The target is an ABM domain-containing protein from Eubacteriales.

Target sequence: MHEITLIVKYFIKDDMLNEFLAVLKNNGFPEVVQSENGCIEYNYFVPAFGKENVVVLIEKWESEKLQKEHLNTPHMQKMKTFKDSFVEKTTVEIF

Starting nanobody, numbered sequentially along its chain: QWQLVESGGGLVQAGGSLRLSCTASGFISNIILEAWYRQTAGNEREWVAFINKGGDTDYAKSVKGRFTISRDNAKNTVYLQMNSLKPEDTAVYYCATFELITDRKTKKHWGQGTPVTVSS

All structures and binding outcomes described here are computational predictions, and none has been measured.

## Variant 1: positions 59, 104 and 106

Swapping the binder's tyrosine 59 to aspartate, arginine 104 to serine and threonine 106 to asparagine brings a large predicted loss. In the starting design, which remains the parent, Arg104 forms salt bridges with target Asp14 and Glu88, Thr106 rests against target Lys13 and Met16, and the Tyr59 backbone hydrogen-bonds to target Asn26. The variant cannot be placed reliably on the target. Removing the arginine's charge is a plausible cause, but no swap is isolated.

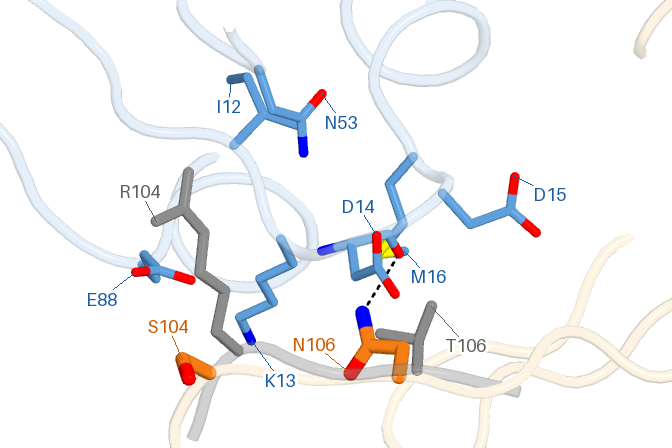
Arginine 104 to serine and threonine 106 to asparagine near target Lys13, Asp14, Met16 and Glu88, with old side chains gray, new ones orange and target residues blue. Only one of the repeated predictions is pictured each time, with dashes for its possible hydrogen bonds; the text goes by what most predictions agree on, which may be fewer bonds.

## Variant 2: position 33

Leucine 33 to phenylalanine, in CDR1, is predicted to be severely damaging. The leucine lies against target Met16 and Phe86, and no dependable binding arrangement emerges with the ring in its place. Both side chains are hydrophobic, so size or shape is the likely problem.

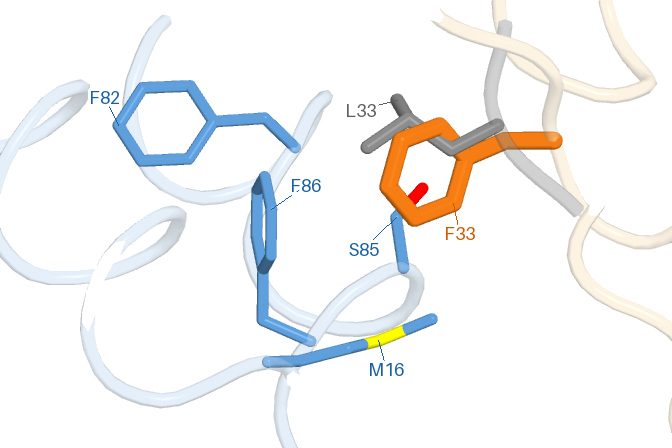
Leucine 33 to phenylalanine beside target Met16, Phe82 and Phe86.

## Variant 3: position 58

Aspartate 58 to glutamate, in CDR2, is predicted to be tolerated, without advantage. Both acids hydrogen-bond to target Asn27 and pair with target Lys78, and the longer one also reaches target Val23 and Asn26. Keeping the carboxylate appears to matter more than extending its reach. The parent retains aspartate.

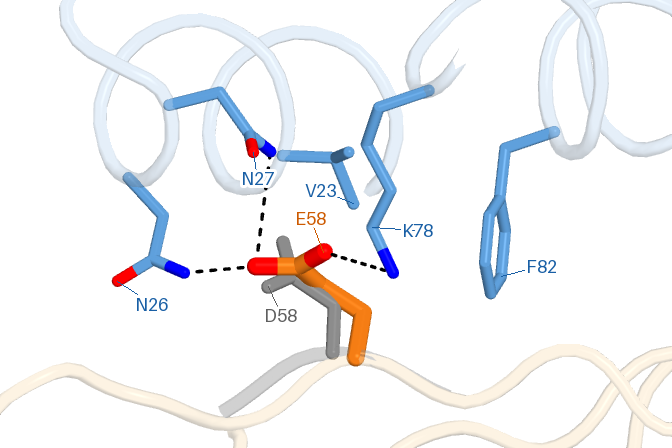
Aspartate 58 to glutamate among target Val23, Asn26, Asn27 and Lys78.

## Variant 4: position 59

Tyrosine 59 to leucine, in CDR2, is expected to enhance affinity, and this variant becomes the parent. Either residue bonds to target Asn26 through its backbone. The neighboring binder Asp58 now fits against target Lys78, which suggests an indirect effect, but the leucine's own contacts do not explain the gain.

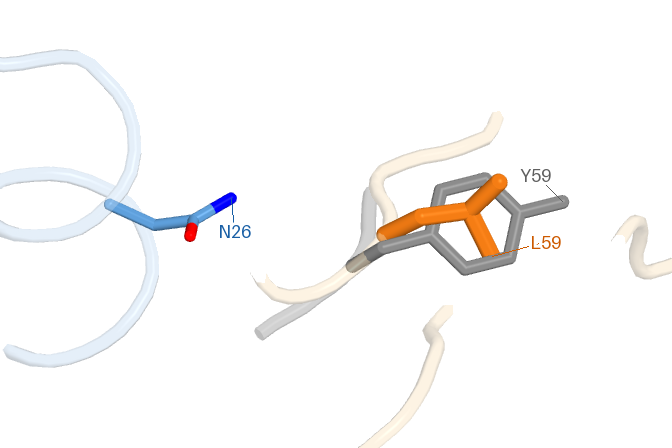
Tyrosine 59 to leucine next to target Asn26.

## Variant 5: positions 52 and 106

Together, asparagine 52 to tyrosine in CDR2 and threonine 106 to valine in CDR3 give a predicted gain, and both are carried forward. Tyr52 gives up a hydrogen bond to the backbone of target Thr81 and spreads across target Phe82, Ser85 and Phe86. Val106 loses the bond to the backbone of target Asp14 but stays against target Lys13 and Met16.

Both swaps offer more nonpolar surface to largely nonpolar neighbors, which may explain the benefit, though their shares are unknown. Elsewhere, binder Asp56 gains a salt bridge to target Lys78, while CDR1 loses contact with target Met16.

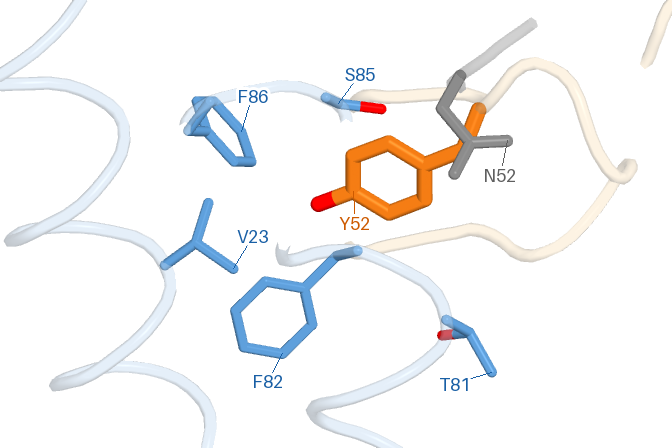
Asparagine 52 to tyrosine beside target Thr81, Phe82, Ser85 and Phe86.

## Variant 6: position 58

The predicted effect of aspartate 58 to threonine is strongly negative. Threonine touches target Val23 but replaces neither the hydrogen bond to target Asn27 nor the salt bridge to target Lys78. Binder Asp56 also lets go of that lysine, so the loss probably reflects a positive charge deprived of its acidic partners.

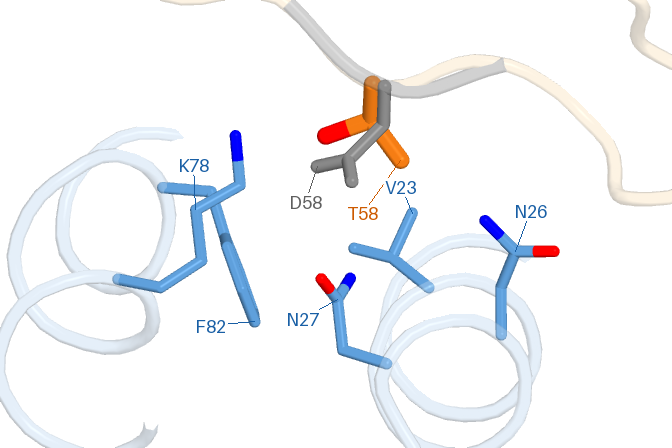
Aspartate 58 to threonine near target Val23, Asn27 and Lys78.

## Variant 7: positions 99, 100 and 103

Glutamate 99 to arginine, leucine 100 to glutamate and aspartate 103 to arginine, all in CDR3, make a variant that is superior by the score and becomes the parent. Where Leu100 simply leans on target Lys13, Glu100 forms a salt bridge. Arg103 removes a negative charge from beside target Glu88 and hydrogen-bonds to that residue's backbone. Position 99 has no lasting target contact in either form. Better charge matching is a reasonable reading of the combined result.

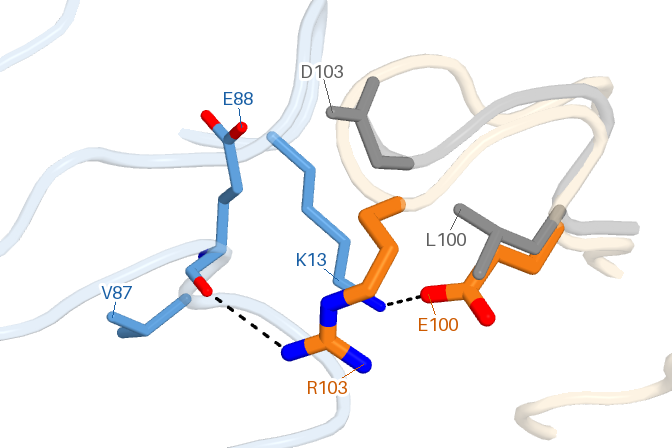
Aspartate 103 to arginine and leucine 100 to glutamate with target Lys13, Val87 and Glu88.

## Variant 8: position 52

Tyrosine 52 to serine is expected to reduce affinity. The small side chain still meets target Phe82 but no longer covers target Ser85 and Phe86, and the binder's framework Tyr37 loses its hydrogen bond to target Glu19. New contacts from binder Ile32 apparently fail to compensate.

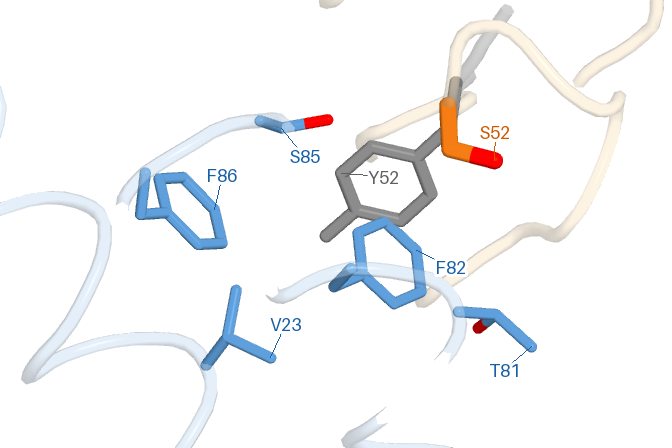
Tyrosine 52 to serine beside target Phe82, Ser85 and Phe86.

## Variant 9: positions 52, 100 and 103

Tyrosine 52 to phenylalanine, glutamate 100 to glutamine and arginine 103 to histidine produce a predicted loss. Phe52 covers the same residues as the tyrosine. Gln100 trades the salt bridge with target Lys13 for a hydrogen bond, and His103 touches target Glu88 without bonding to its backbone. Weaker polar pairing in CDR3 may be responsible, although the missing tyrosine hydroxyl could also contribute.

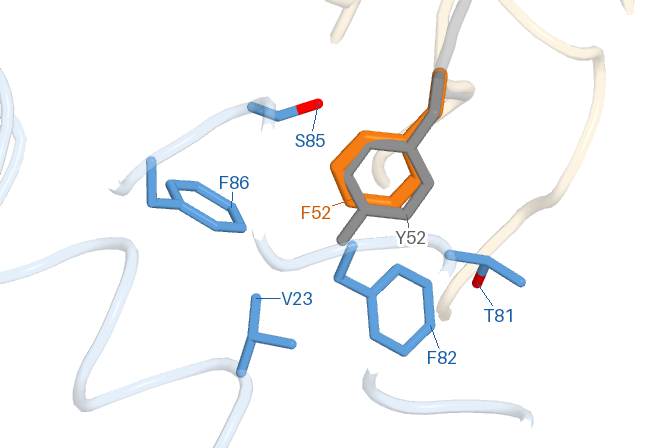
Tyrosine 52 to phenylalanine against target Phe82, Ser85 and Phe86.

## Variant 10: positions 52, 57 and 59

With tyrosine 52 to phenylalanine, threonine 57 to glutamine and leucine 59 to aspartate, the variant is far inferior by the score. These CDR2 positions keep their contacts, including backbone hydrogen bonds from 57 and 59 to target Lys78 and Asn26. The unchanged binder Asp58, however, loses its salt bridge to Lys78, so altering both its neighbors may disturb that pair.

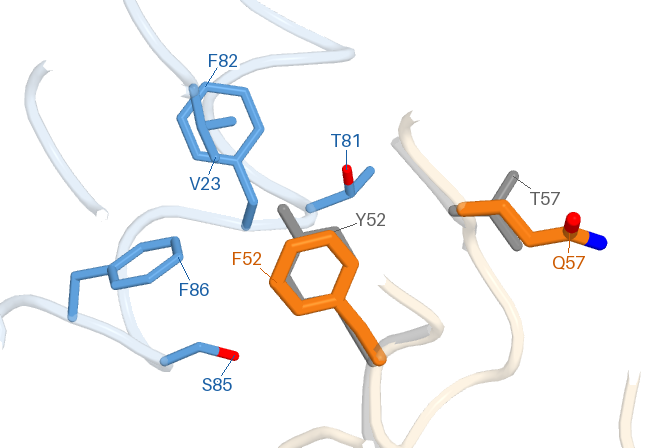
Tyrosine 52 to phenylalanine and threonine 57 to glutamine with target Thr81, Phe82 and Phe86.

## Variant 11: positions 52, 99 and 100

Tyrosine 52 to asparagine, arginine 99 to glutamine and glutamate 100 to glutamine leave predicted affinity about level, and the parent stands. Asn52 recovers its bond to the backbone of target Thr81, Gln100 hydrogen-bonds to target Lys13, and Gln99 has no regular partner. Binder Leu33 and Phe50 now meet target Phe82, perhaps making up for the missing ring. In this combination, neither Tyr52 nor Glu100 appears indispensable.

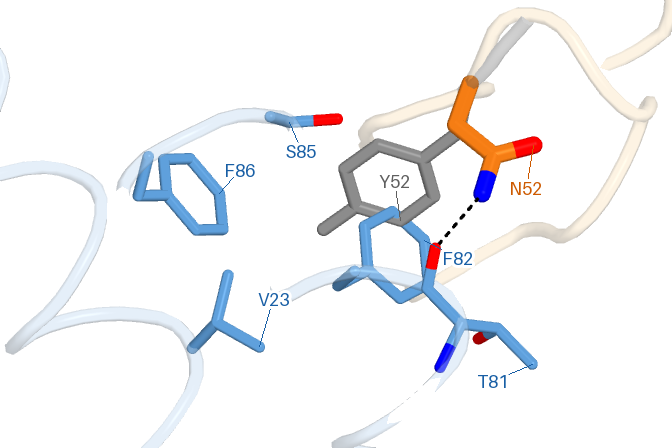
Tyrosine 52 to asparagine near target Thr81, Phe82 and Phe86.

## Variant 12: positions 100 and 108

Glutamate 100 to tryptophan with lysine 108 to proline is expected to reduce affinity sharply. The parent's Glu100 pairs with target Lys13, and its Lys108 with target Asp15 and Glu19. The variant has neither charge and finds no convincing placement. Lost salt bridges, tryptophan's bulk and proline's constraint on the CDR3 backbone are all possible causes.

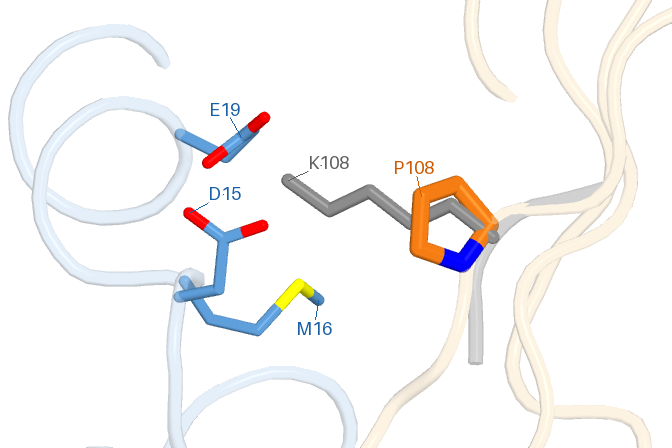
Lysine 108 to proline, overlaid on the parent's pose, near target Asp15, Met16 and Glu19.

## Variant 13: positions 52, 59 and 100

For tyrosine 52 to asparagine, leucine 59 to tyrosine and glutamate 100 to glutamine, the predicted effect is negative. Asn52 and Gln100 behave as in variant 11, and Tyr59 keeps the backbone bond to target Asn26. Here binder Arg103 also loses its bond to target Glu88. The contrast with variant 11 suggests that the cost of the shared swaps depends on the residues at 59 and 99.

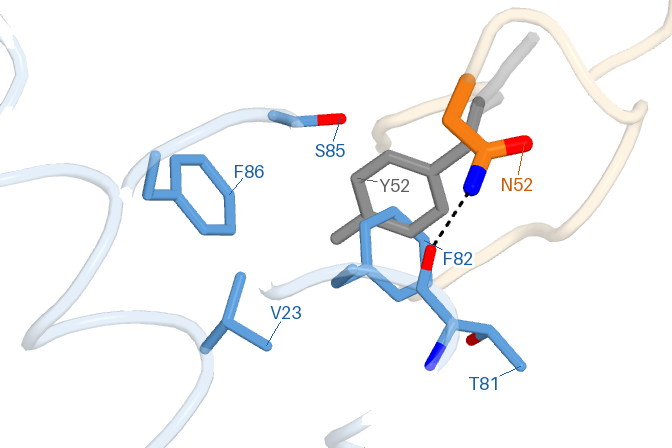
Tyrosine 52 to asparagine beside target Thr81, Phe82 and Ser85.

## Variant 14: position 59

On its own, leucine 59 to tyrosine is predicted to be neutral, and leucine stays. The backbone bond to target Asn26 persists, although a similar bond from binder Lys61 disappears. The advantage of leucine in variant 4 therefore seems to depend on the surrounding sequence.

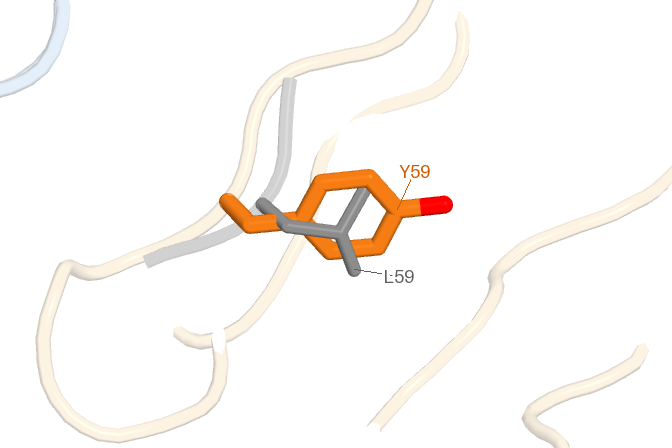
Leucine 59 to tyrosine, with no target residue near enough to be drawn.

## Variant 15: position 98

Phenylalanine 98 to valine, in CDR3, is predicted to be damaging. Both residues touch target Met16, and binder Asp56 even gains polar contacts with target Lys78 and Thr81, so the contacts offer no clear explanation. Valine may simply cover the methionine less fully than a broad ring does.

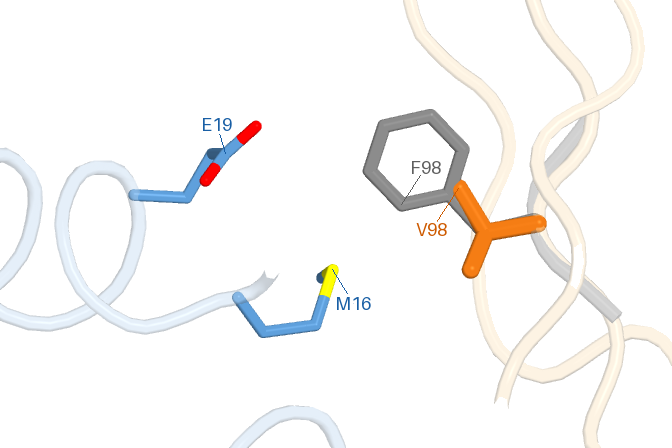
Phenylalanine 98 to valine next to target Met16 and Glu19.

## Variant 16: positions 52, 54 and 59

Combining tyrosine 52 to asparagine, glycine 54 to aspartate and leucine 59 to tyrosine gives a predicted loss. Asn52 again bonds to target Thr81 in place of covering target Ser85 and Phe86, Asp54 finds no steady partner, and Tyr59 keeps its backbone bond. Binder Lys108 loses its salt bridge to target Asp15. Replacing a flexible glycine could strain CDR2, but that swap is not isolated.

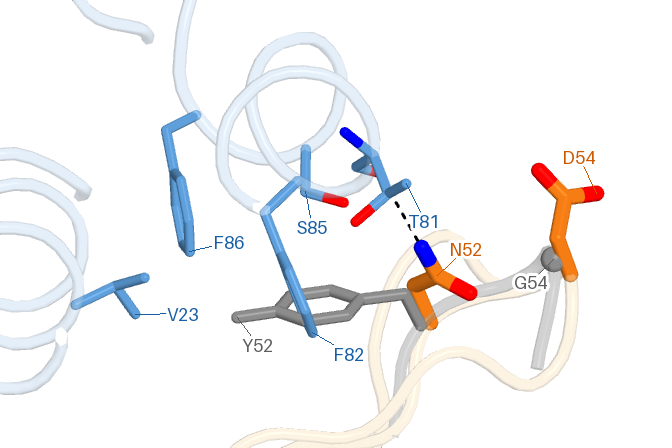
Tyrosine 52 to asparagine and glycine 54 to aspartate with target Thr81, Phe82 and Ser85.

## Variant 17: positions 59 and 103

Leucine 59 to isoleucine and arginine 103 to tyrosine are predicted to be tolerated, without displacing the parent. Ile59 preserves the backbone bond to target Asn26, while Tyr103 lies against target Glu88 instead of hydrogen-bonding to it. Binder Arg104 loses its salt bridge to target Asp14 at no evident net cost, suggesting some latitude in this region.

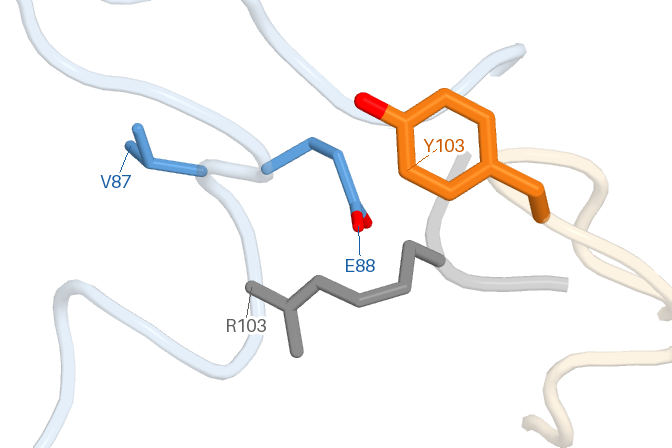
Arginine 103 to tyrosine beside target Val87 and Glu88.

## Variant 18: positions 32 and 58

The variant with isoleucine 32 to valine and aspartate 58 to serine is inferior by the score. In CDR1, Val32 settles against target Ser85, which the isoleucine only grazes. Ser58 merely brushes target Val23 and Phe82 and lacks the aspartate's links to target Asn27 and Lys78. Given variant 6, the missing carboxylate is the likelier cause.

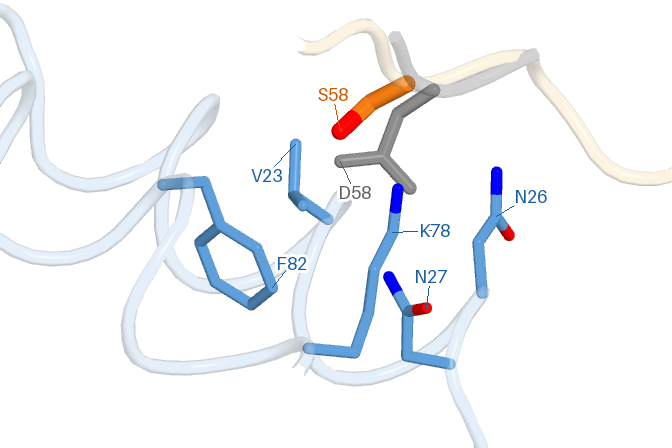
Aspartate 58 to serine among target Val23, Asn27, Lys78 and Phe82.

## Variant 19: positions 52 and 57

Tyrosine 52 to tryptophan with threonine 57 to serine leads to a large predicted loss. Trp52 still covers target Phe82 and Phe86 and hydrogen-bonds to target Ser85. Target Lys78, however, loses both the backbone bond from binder position 57 and the salt bridge from binder Asp58. Either the larger ring or the smaller residue at 57 could be shifting CDR2.

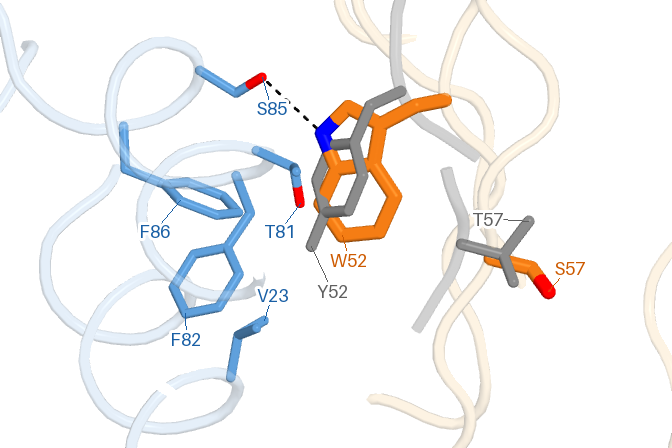
Tyrosine 52 to tryptophan and threonine 57 to serine with target Phe82, Ser85 and Phe86.

## What the predictions favor

The best design overall is variant 7, far superior to the start by the score and with a confidently modelled interface. It carries Tyr52, Leu59, Arg99, Glu100, Arg103 and Val106.

Final sequence: QWQLVESGGGLVQAGGSLRLSCTASGFISNIILEAWYRQTAGNEREWVAFIYKGGDTDLAKSVKGRFTISRDNAKNTVYLQMNSLKPEDTAVYYCATFREITRRKVKKHWGQGTPVTVSS

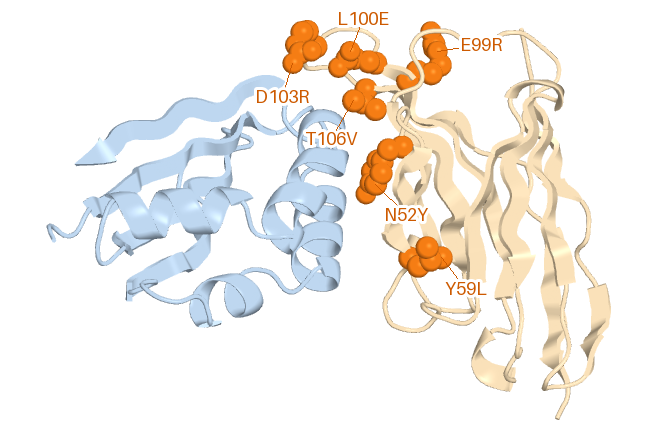
The whole final complex, with the target pale blue, the binder pale orange and the side chains that differ from the start as orange spheres.

The predictions most consistently favor an acid at binder position 58, facing target Asn27 and Lys78. Aspartate and glutamate both serve, and every variant seen to lose this salt bridge fares worse, even when the swaps lie elsewhere. The flanking positions 57 and 59 bond through their backbones. Leucine, isoleucine and tyrosine are all accepted at 59, whereas aspartate appears only in large predicted losses.

Against target Met16, Phe82 and Phe86, the preference is for nonpolar surface of suitable size: leucine at 33, phenylalanine at 98 and tyrosine at 52, although asparagine at 52 can suffice in some combinations. Val106 and the unvaried Trp47 and Phe50 extend the binder's hydrophobic contact.

In CDR3, the favored pattern complements the target's charges, with Glu100 facing target Lys13, Arg104 and Lys105 facing target Asp14, Lys108 facing target Asp15 and Glu19, and no acid at 103 beside target Glu88. This pattern rests on combined swaps and modelled contacts, so each residue's share is uncertain. The predictions argue against neutralizing position 58, enlarging 33, shrinking 98 or putting serine at 52, and they suggest caution with tryptophan at 52 and with removing the basic residues at 104 and 108.